The target was an ABM domain-containing protein from Alphaproteobacteria. Its binding site was a largely helical surface bordered by loops and a strand, where hydrophobic and aromatic side chains lay among charged ones.

Target sequence: MSLSVFATIHPKPDCFDEARDAILGILDDTRAEAGCQHFTLHRNADSGTLHLTEIWDDQAAFDAHHAQAYTRAVFERYEHLLAAPVKLTFMHPLA

The binder was a 124-residue nanobody with this starting sequence: EVQVVESGGGLVQPGGSLRLSCAASGFSFSKGKQAMAWYRQAPGNQHERVAIILAFILTEYRDSVKGRFTISRDNAKNTGYLQMNSLKSEDTAVYYCATIIADEGVPGKAKYYWGQGTQVTVSS

Here is the predicted structure of the unmutated complex.
């Protein structure tokens, strides 16, 4: 069963652009991962937050994404860019 | 060779606490903030993830343990932890630590490295 993920990212004031660009920099590598079905970055329409919509083949595919050096490098940058920890909502499709 | 070894299991009364440890060798948590997870399996049940710590502060928990269990990692000691509070009989299981390391041979793949498990028994 596929795994859908909705991520919420809260940049500090004045860190929106850098937080956005960190994810943009890994789009091609992430989308090339064998277990990645969907990976799209959004900005919130009403706030200074970023969101990812993601679909993975399964939990193992998601875990593999987070083991990649390029993903871990984003979280190292995020240590000084975010106002709050990244929040993940794990979902399964109903349709 | 990557290895993880669990410790800290035991017998405890309902409402009690235990702290599980996951000692890692063959790699260093201090470089790259390697993911670490705790799984458990009770007799007759499927193997289930209890908690995972993916990055410095990115953690996720199974709903049934939220607010009671805390996953953490001490990178200097190459050791992960699961602090278990307010234990219930339903928490009785063998607990396994895993680390997840990118597979160099296949883009977007990773390997799970499992310990042998530590028994937690919650009994009145």
């Amino acid at each position: 069963m596929s795994l859908s993920v909705f991520a919420t990212i809260h940049p500090k004031p004045d860190c929106f652009d850098e937080a956005r660009d960190a994810i943009l920099g890994i789009l091609d590598d992430t989308r090339a991962e064998a277990g990645c079905q969907h990976f799209t970055l959004h900005r919130n329409a009403d706030s200074g937050t970023l969101h990812l919509t993601e679909i993975w083949d399964d939990q193992a595919a998601f875990d593999a994404h987070h083991a990649q050096a390029y993903t871990r490098a984003v979280f190292e940058r995020y240590e000084h860019l975010l106002a709050a920890p990244v929040k993940l909502t794990f979902m399964h499709p109903l349709a | 060779e990557v290895q993880v070894v669990e410790s800290g299991g035991g017998l405890v009364q309902p409402g009690g606490s235990l702290r599980l440890s996951c000692a890692a060798s063959g790699f260093s948590f201090s470089k790259g903030k390697q993911a670490m997870a705790w799984y458990r399996q009770a007799p007759g049940n499927q193997h289930e993830r209890v908690a995972i710590i993916l990055a410095f502060i990115l953690t996720e928990y199974r709903d049934s343990v939220k607010g009671r269990f805390t996953i953490s990692r001490d990178n200097a000691k190459n050791t992960g932890y699961l602090q278990m509070n307010s234990l219930k009989s339903e928490d009785t299981a063998v607990y396994y630590c895993a680390t997840i390391i990118a597979d160099e041979g296949v883009p977007g793949k990773a390997k799970y490295y499992w310990g042998q498990g530590t028994q937690v028994t919650v009994s009145s």

All structures and binding changes described here were predicted by computation, and none was measured. Residues are numbered sequentially along each chain, not by an antibody scheme, and every mutation was in the binder.

At the start, binder CDR2 lay against target F62, H66, F75, V86 and L88, while CDR3 covered target D63, A64, A67 and Q68. Binder R49 and K33 formed salt bridges with target D63 and E79, respectively. This design was the first running best.

Trial 1, I101->E in CDR3, greatly reduced predicted binding. The isoleucine had only grazed target A67, yet the glutamate variant could not be placed reliably on the target. So marginal a contact did not explain the loss.

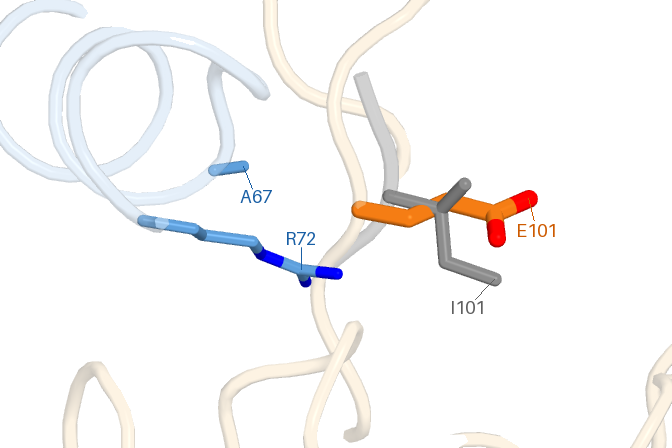
I101->E near target A67 and R72, with the old side chain in gray, the new one in orange and target residues in blue. Dashes in these pictures mark polar contacts in a single prediction; the text counts only contacts that most of the models share.

In trial 2, G32->Y in CDR1 left predicted binding essentially unchanged, and the starting design was retained. Both residues hydrogen-bonded to target R72 through the backbone, an interaction that needs no particular side chain. The ring added no steady contact.

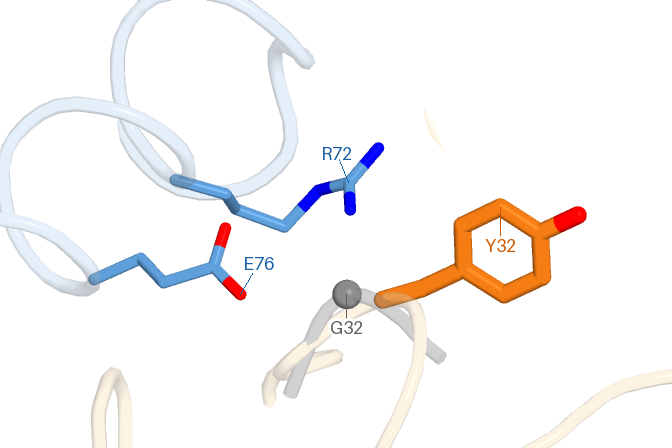
G32->Y beside target R72 and E76.

Trial 3 combined A35->L in CDR1 with P107->K in CDR3 and improved predicted binding, giving a new running best. Binder A35 had made no consistent contact, whereas the longer leucine reached target D63, H66 and A67. Binder P107 had only brushed target A34. The lysine lay along target D29, A32 and E33, forming a salt bridge with D29 and a backbone-to-backbone hydrogen bond with A34. Binder I57 also gained contact with target F75 and Y78. Filling a gap and bringing a positive charge to an acidic patch could both have helped, but their contributions were not separated.

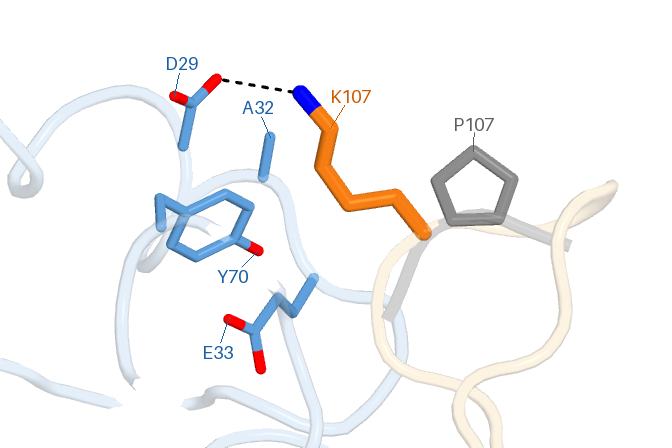
P107->K with target D29, A32, E33 and Y70.

L58->V in CDR2, trial 4, scored below the running best. Leucine had spanned target F75, V86 and L88, but valine reached only L88. Binder I57 lost target F75 and Y78, although binder F56 picked up F75 and binder R49 gained a hydrogen bond to target Q59. This hydrophobic patch appeared to need leucine's length.

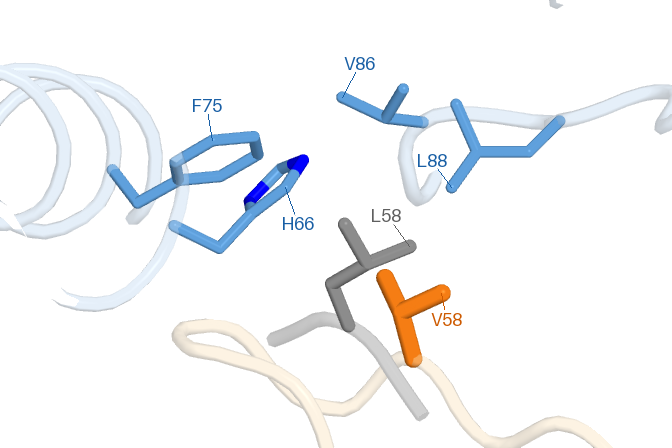
L58->V among target H66, F75, V86 and L88.

Trial 5 paired L35->I with E60->D in CDR2 and was predicted to be tolerated, without displacing the running best. Isoleucine kept target H66 and A67 but lost D63, while the shorter aspartate kept target F90 but lost L88. Binder K33 gained contact with target E76. The lost contacts were apparently dispensable or compensated here.

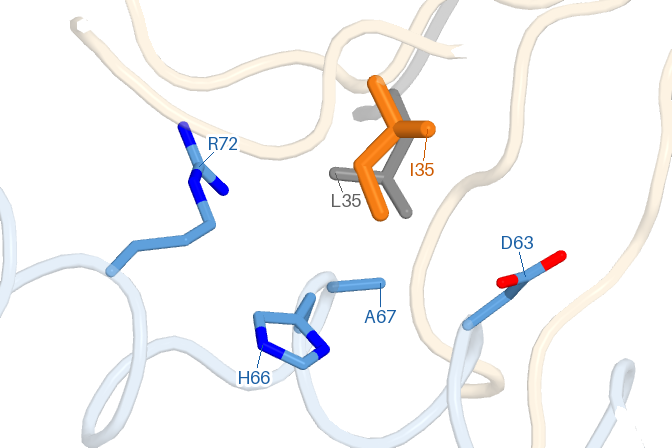
L35->I with target D63, H66, A67 and R72.

In trial 6, L58->A with A102->V in CDR3 was predicted to be severely damaging. Binder L58 had covered the hydrophobic patch and A102 had rested against target A67 and Q68; the variant had no dependable binding arrangement. A cavity at the first position or crowding at the second could have been responsible.

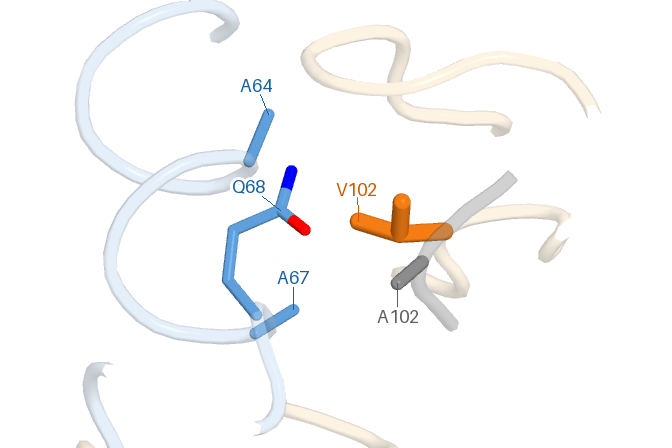
A102->V near target A64, A67 and Q68.

Trial 7 repeated I101->E, now alongside binder L35 and K107, and predicted binding improved. The mutation was carried forward. Glutamate, like isoleucine, only skimmed target A67, and binder A102 lost contact with target Q68, so the contacts offered no explanation. The contrast with trial 1 showed how strongly a mutation's predicted effect could depend on the rest of the binder.

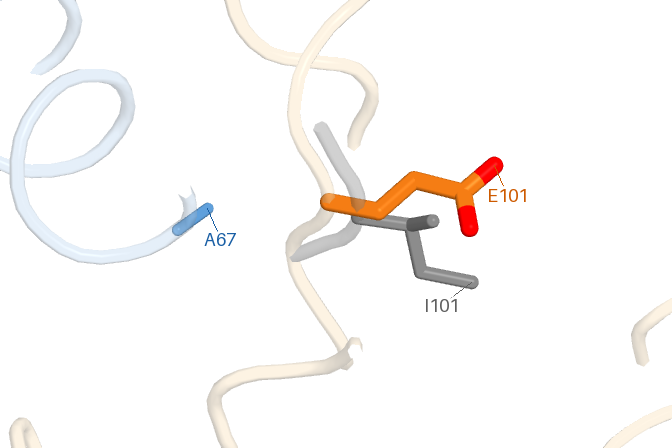
I101->E beside target A67.

Trial 8, L54->D in CDR2 with A110->L in CDR3, scored far below the running best. Binder L54 had packed against target F62 and H66, and A110 against target A64, but no reliable complex emerged for the variant. Burying a carboxylate against aromatic rings is generally costly, as is adding bulk at a close contact, and either may have applied.

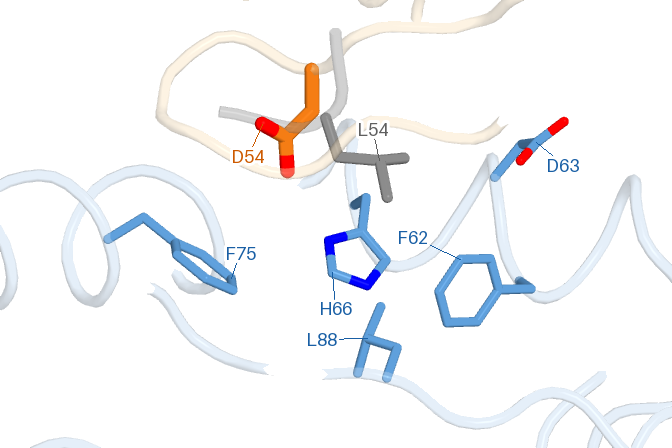
L54->D among target F62, D63, H66, F75 and L88.

A110->I alone, in trial 9, sharply reduced predicted binding. Isoleucine still met target A64, and binder A102 regained target Q68. However, binder L35 lost target D63, and binder I57 lost target F75 and E79. The branched side chain may have acted as a wedge, shifting other loops away from the surface.

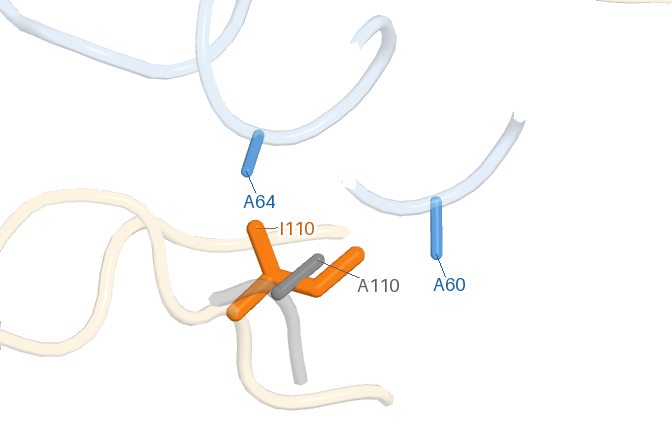
A110->I with target A60 and A64.

Trial 10, K109->I in CDR3, was predicted to be advantageous and became the running best. Both side chains made only glancing contact with target A64. Elsewhere, binder A102 recovered target Q68 and binder Y112 packed against target D63, suggesting an indirect benefit through the seating of CDR3.

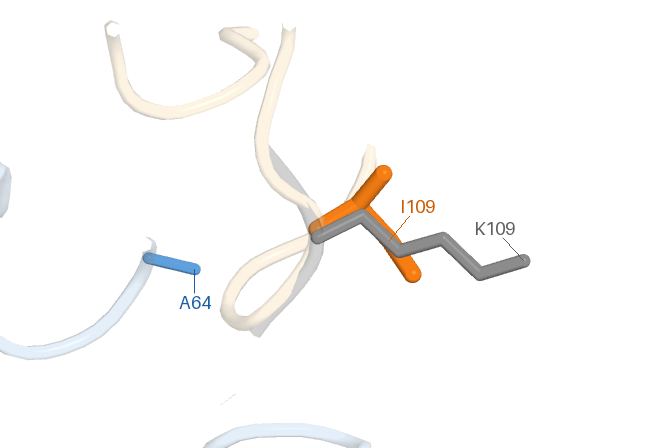
K109->I near target A64.

With F56->Y in CDR2, trial 11, predicted binding was about the same, and phenylalanine was kept. Either ring lay against target E79, and the added hydroxyl found no new partner on the target.

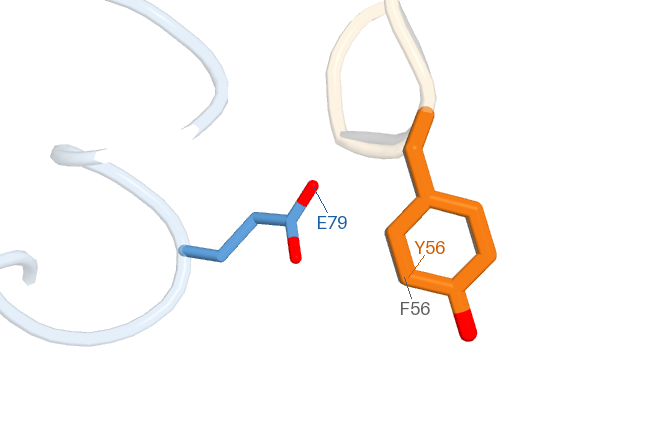
F56->Y beside target E79.

Trial 12 joined L35->I to I57->V in CDR2 and greatly reduced predicted binding. Binder position 35 kept target H66 but lost D63 and A67. Valine retained target Y78 and E79 but no longer reached F75. A new backbone hydrogen bond from valine to target V86, and added packing of binder K107 against target D29 and Y70, did not compensate. Thinner packing at either mutated position was a plausible cause.

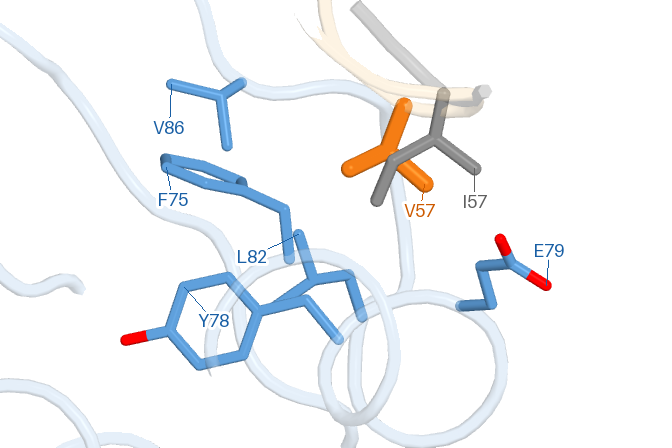
I57->V with target F75, Y78, E79, L82 and V86.

In trial 13, G108->L in CDR3 was predicted to be highly damaging. Glycine had lain lightly against target E33, A34, G35, A61, A64 and Q68, whereas leucine only approached A64. Neighboring binder K107 lost its packing with target A32 and E33 and its backbone bond to A34. Glycine's small size or flexibility probably let the loop settle into this space.

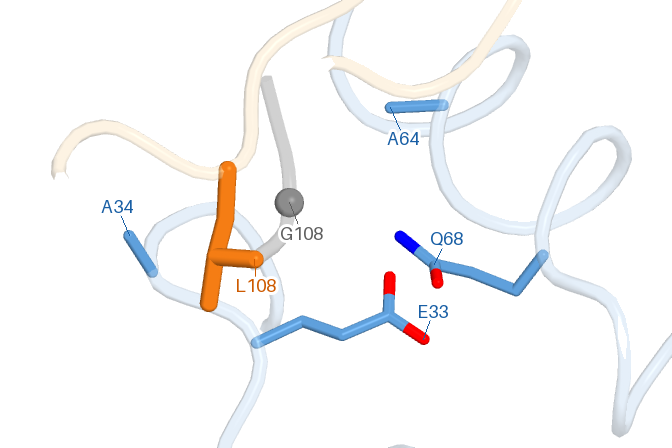
G108->L among target E33, A34, A64 and Q68.

L35->I with Y112->L in CDR3, trial 14, scored far below the running best. Tyrosine had contacted target A60 and hydrogen-bonded to D63 while packing against it. Leucine, shorter and without a hydroxyl, made no lasting contact, and binder I35 again kept only target H66. Binder I57 lost target F75 and Y78, though binder I52 and K107 gained packing with target D63 and D29, respectively. The missing hydrogen bond may have mattered, but neither mutation was tested alone.

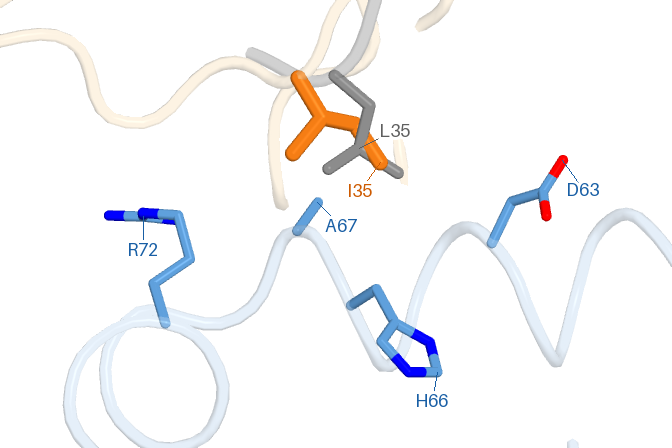
L35->I near target D63, H66, A67 and R72.

Trial 15, I109->F, reduced predicted binding. Isoleucine had scarcely met target A64, while phenylalanine packed against target A34. The added contact brought no net benefit, and the reason was not evident from the interface.

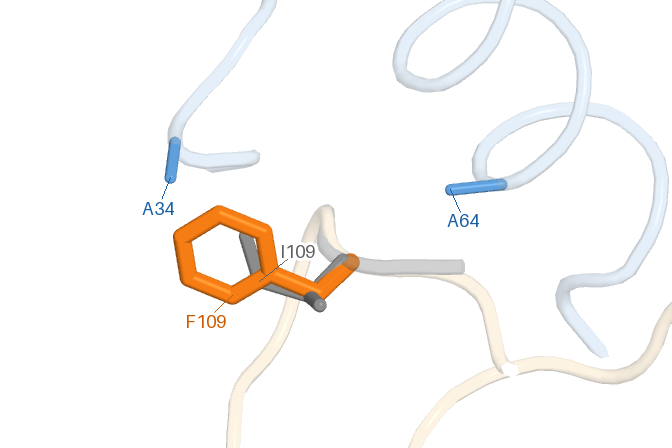
I109->F with target A34 and A64.

In trial 16, A55->F in CDR2 caused a large drop in predicted binding. Both residues touched target F75, but with phenylalanine present, binder I57 lost target F75, Y78 and E79. The larger ring probably held this part of the loop off the helix.

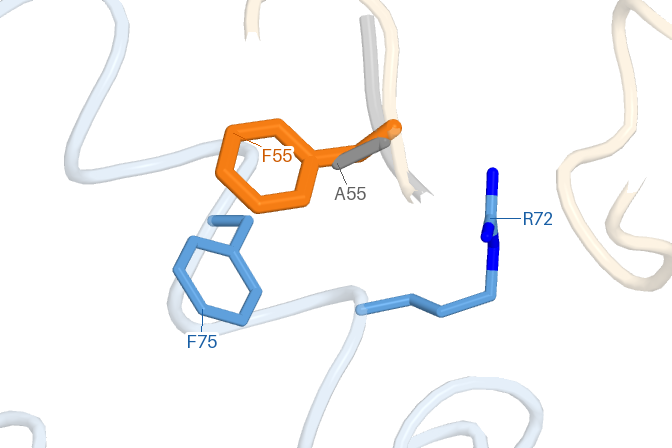
A55->F beside target R72 and F75.

I100->Y in CDR3, trial 17, was predicted to be very damaging. Isoleucine had rested against target D63, and the tyrosine variant yielded no trustworthy complex. Because binder L35, R49 and Y112 also converged on that aspartate, there may have been no room for another ring.

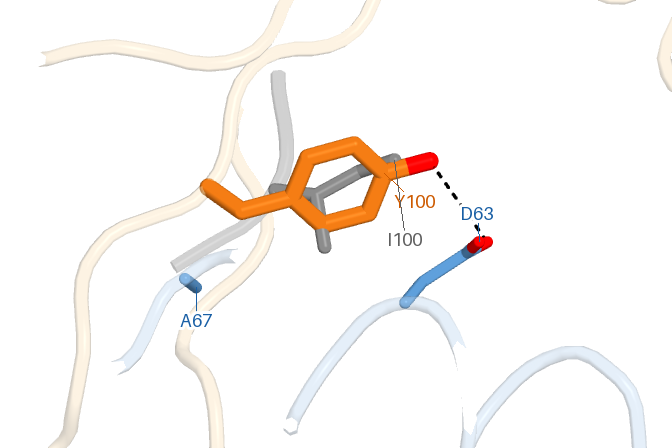
I100->Y near target D63 and A67.

Trial 18 combined L54->I with K107->N and scored far below the running best. Isoleucine kept target H66 but lost F62. Asparagine preserved the backbone bond to target A34 but gave up the salt bridge with D29 and the packing against A32 and E33. Binder L35 also lost target D63. Altered branching at one position and the loss of charge and reach at the other could each have contributed.

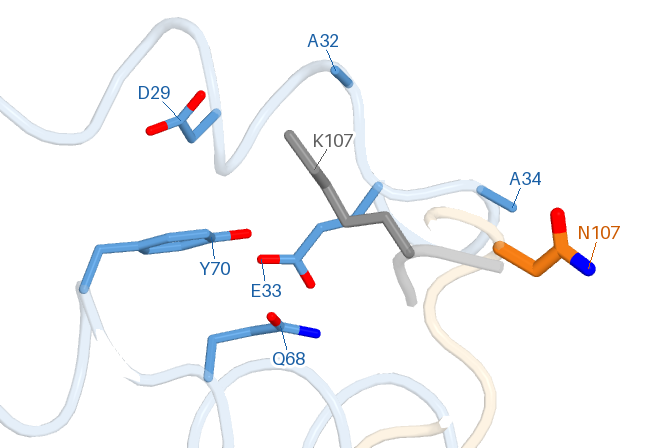
K107->N with target D29, A32, E33, A34, Q68 and Y70.

In trial 19, L54->N greatly reduced predicted binding. Leucine had lain against target F62 and H66, and with asparagine the binder could not be positioned with confidence. As the two side chains are broadly similar in shape, this suggested a need for a nonpolar surface there, consistent with trial 8. Trial 18 left open whether leucine's exact branching also mattered.

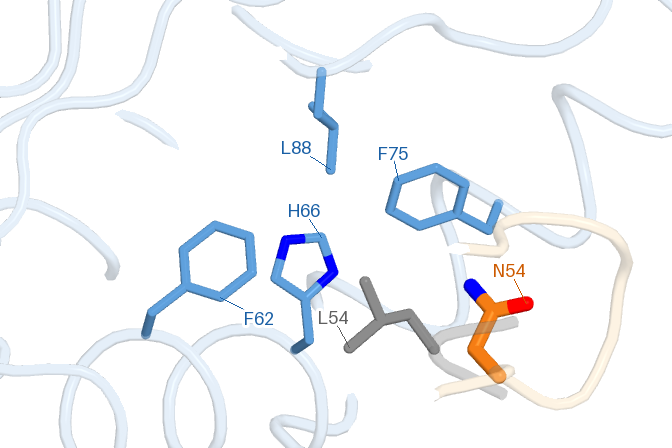
L54->N among target F62, H66, F75 and L88.

The best design overall came from trial 10 and carried A35->L, I101->E, P107->K and K109->I. Its predicted binding was far better than that of the starting design, and its interface was modelled with confidence.

Final sequence: EVQVVESGGGLVQPGGSLRLSCAASGFSFSKGKQLMAWYRQAPGNQHERVAIILAFILTEYRDSVKGRFTISRDNAKNTGYLQMNSLKSEDTAVYYCATIEADEGVKGIAKYYWGQGTQVTVSS

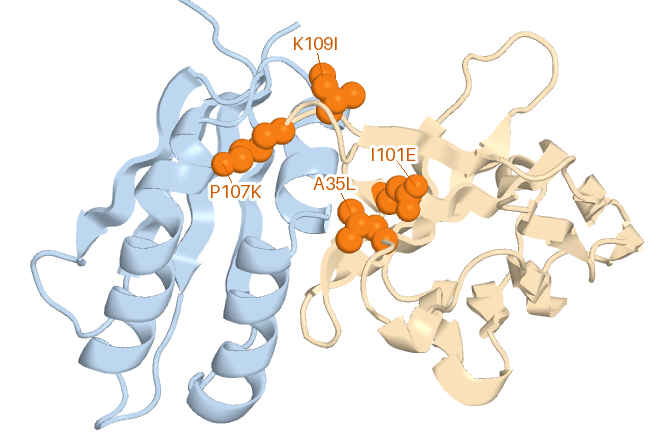
The final complex, with the target in pale blue, the binder in pale orange and side chains that differ from the start as orange spheres.

The predictions favored a binder with well-fitted aliphatic side chains at the center of the site: L54 against target F62 and H66, I57 against target F75, Y78 and E79, L58 across target F75, V86 and L88, and L35 over target D63, H66 and A67. Around these, the favored design met the target's acidic residues with complementary groups. Binder R49 and Y112 supplied a salt bridge and a hydrogen bond to target D63, and the long, positive K107 reached target D29. Glutamate at binder position 101 and isoleucine at 109 were preferred despite little direct contact, the former only once L35 and K107 were present.

The predictions also favored keeping binder A55, G108 and A110 small, while tyrosine was tolerated at positions 32 and 56. The binder changes they argued against were a shorter side chain at 58, a polar one at 54, and an aromatic ring at 55, 100 or 109.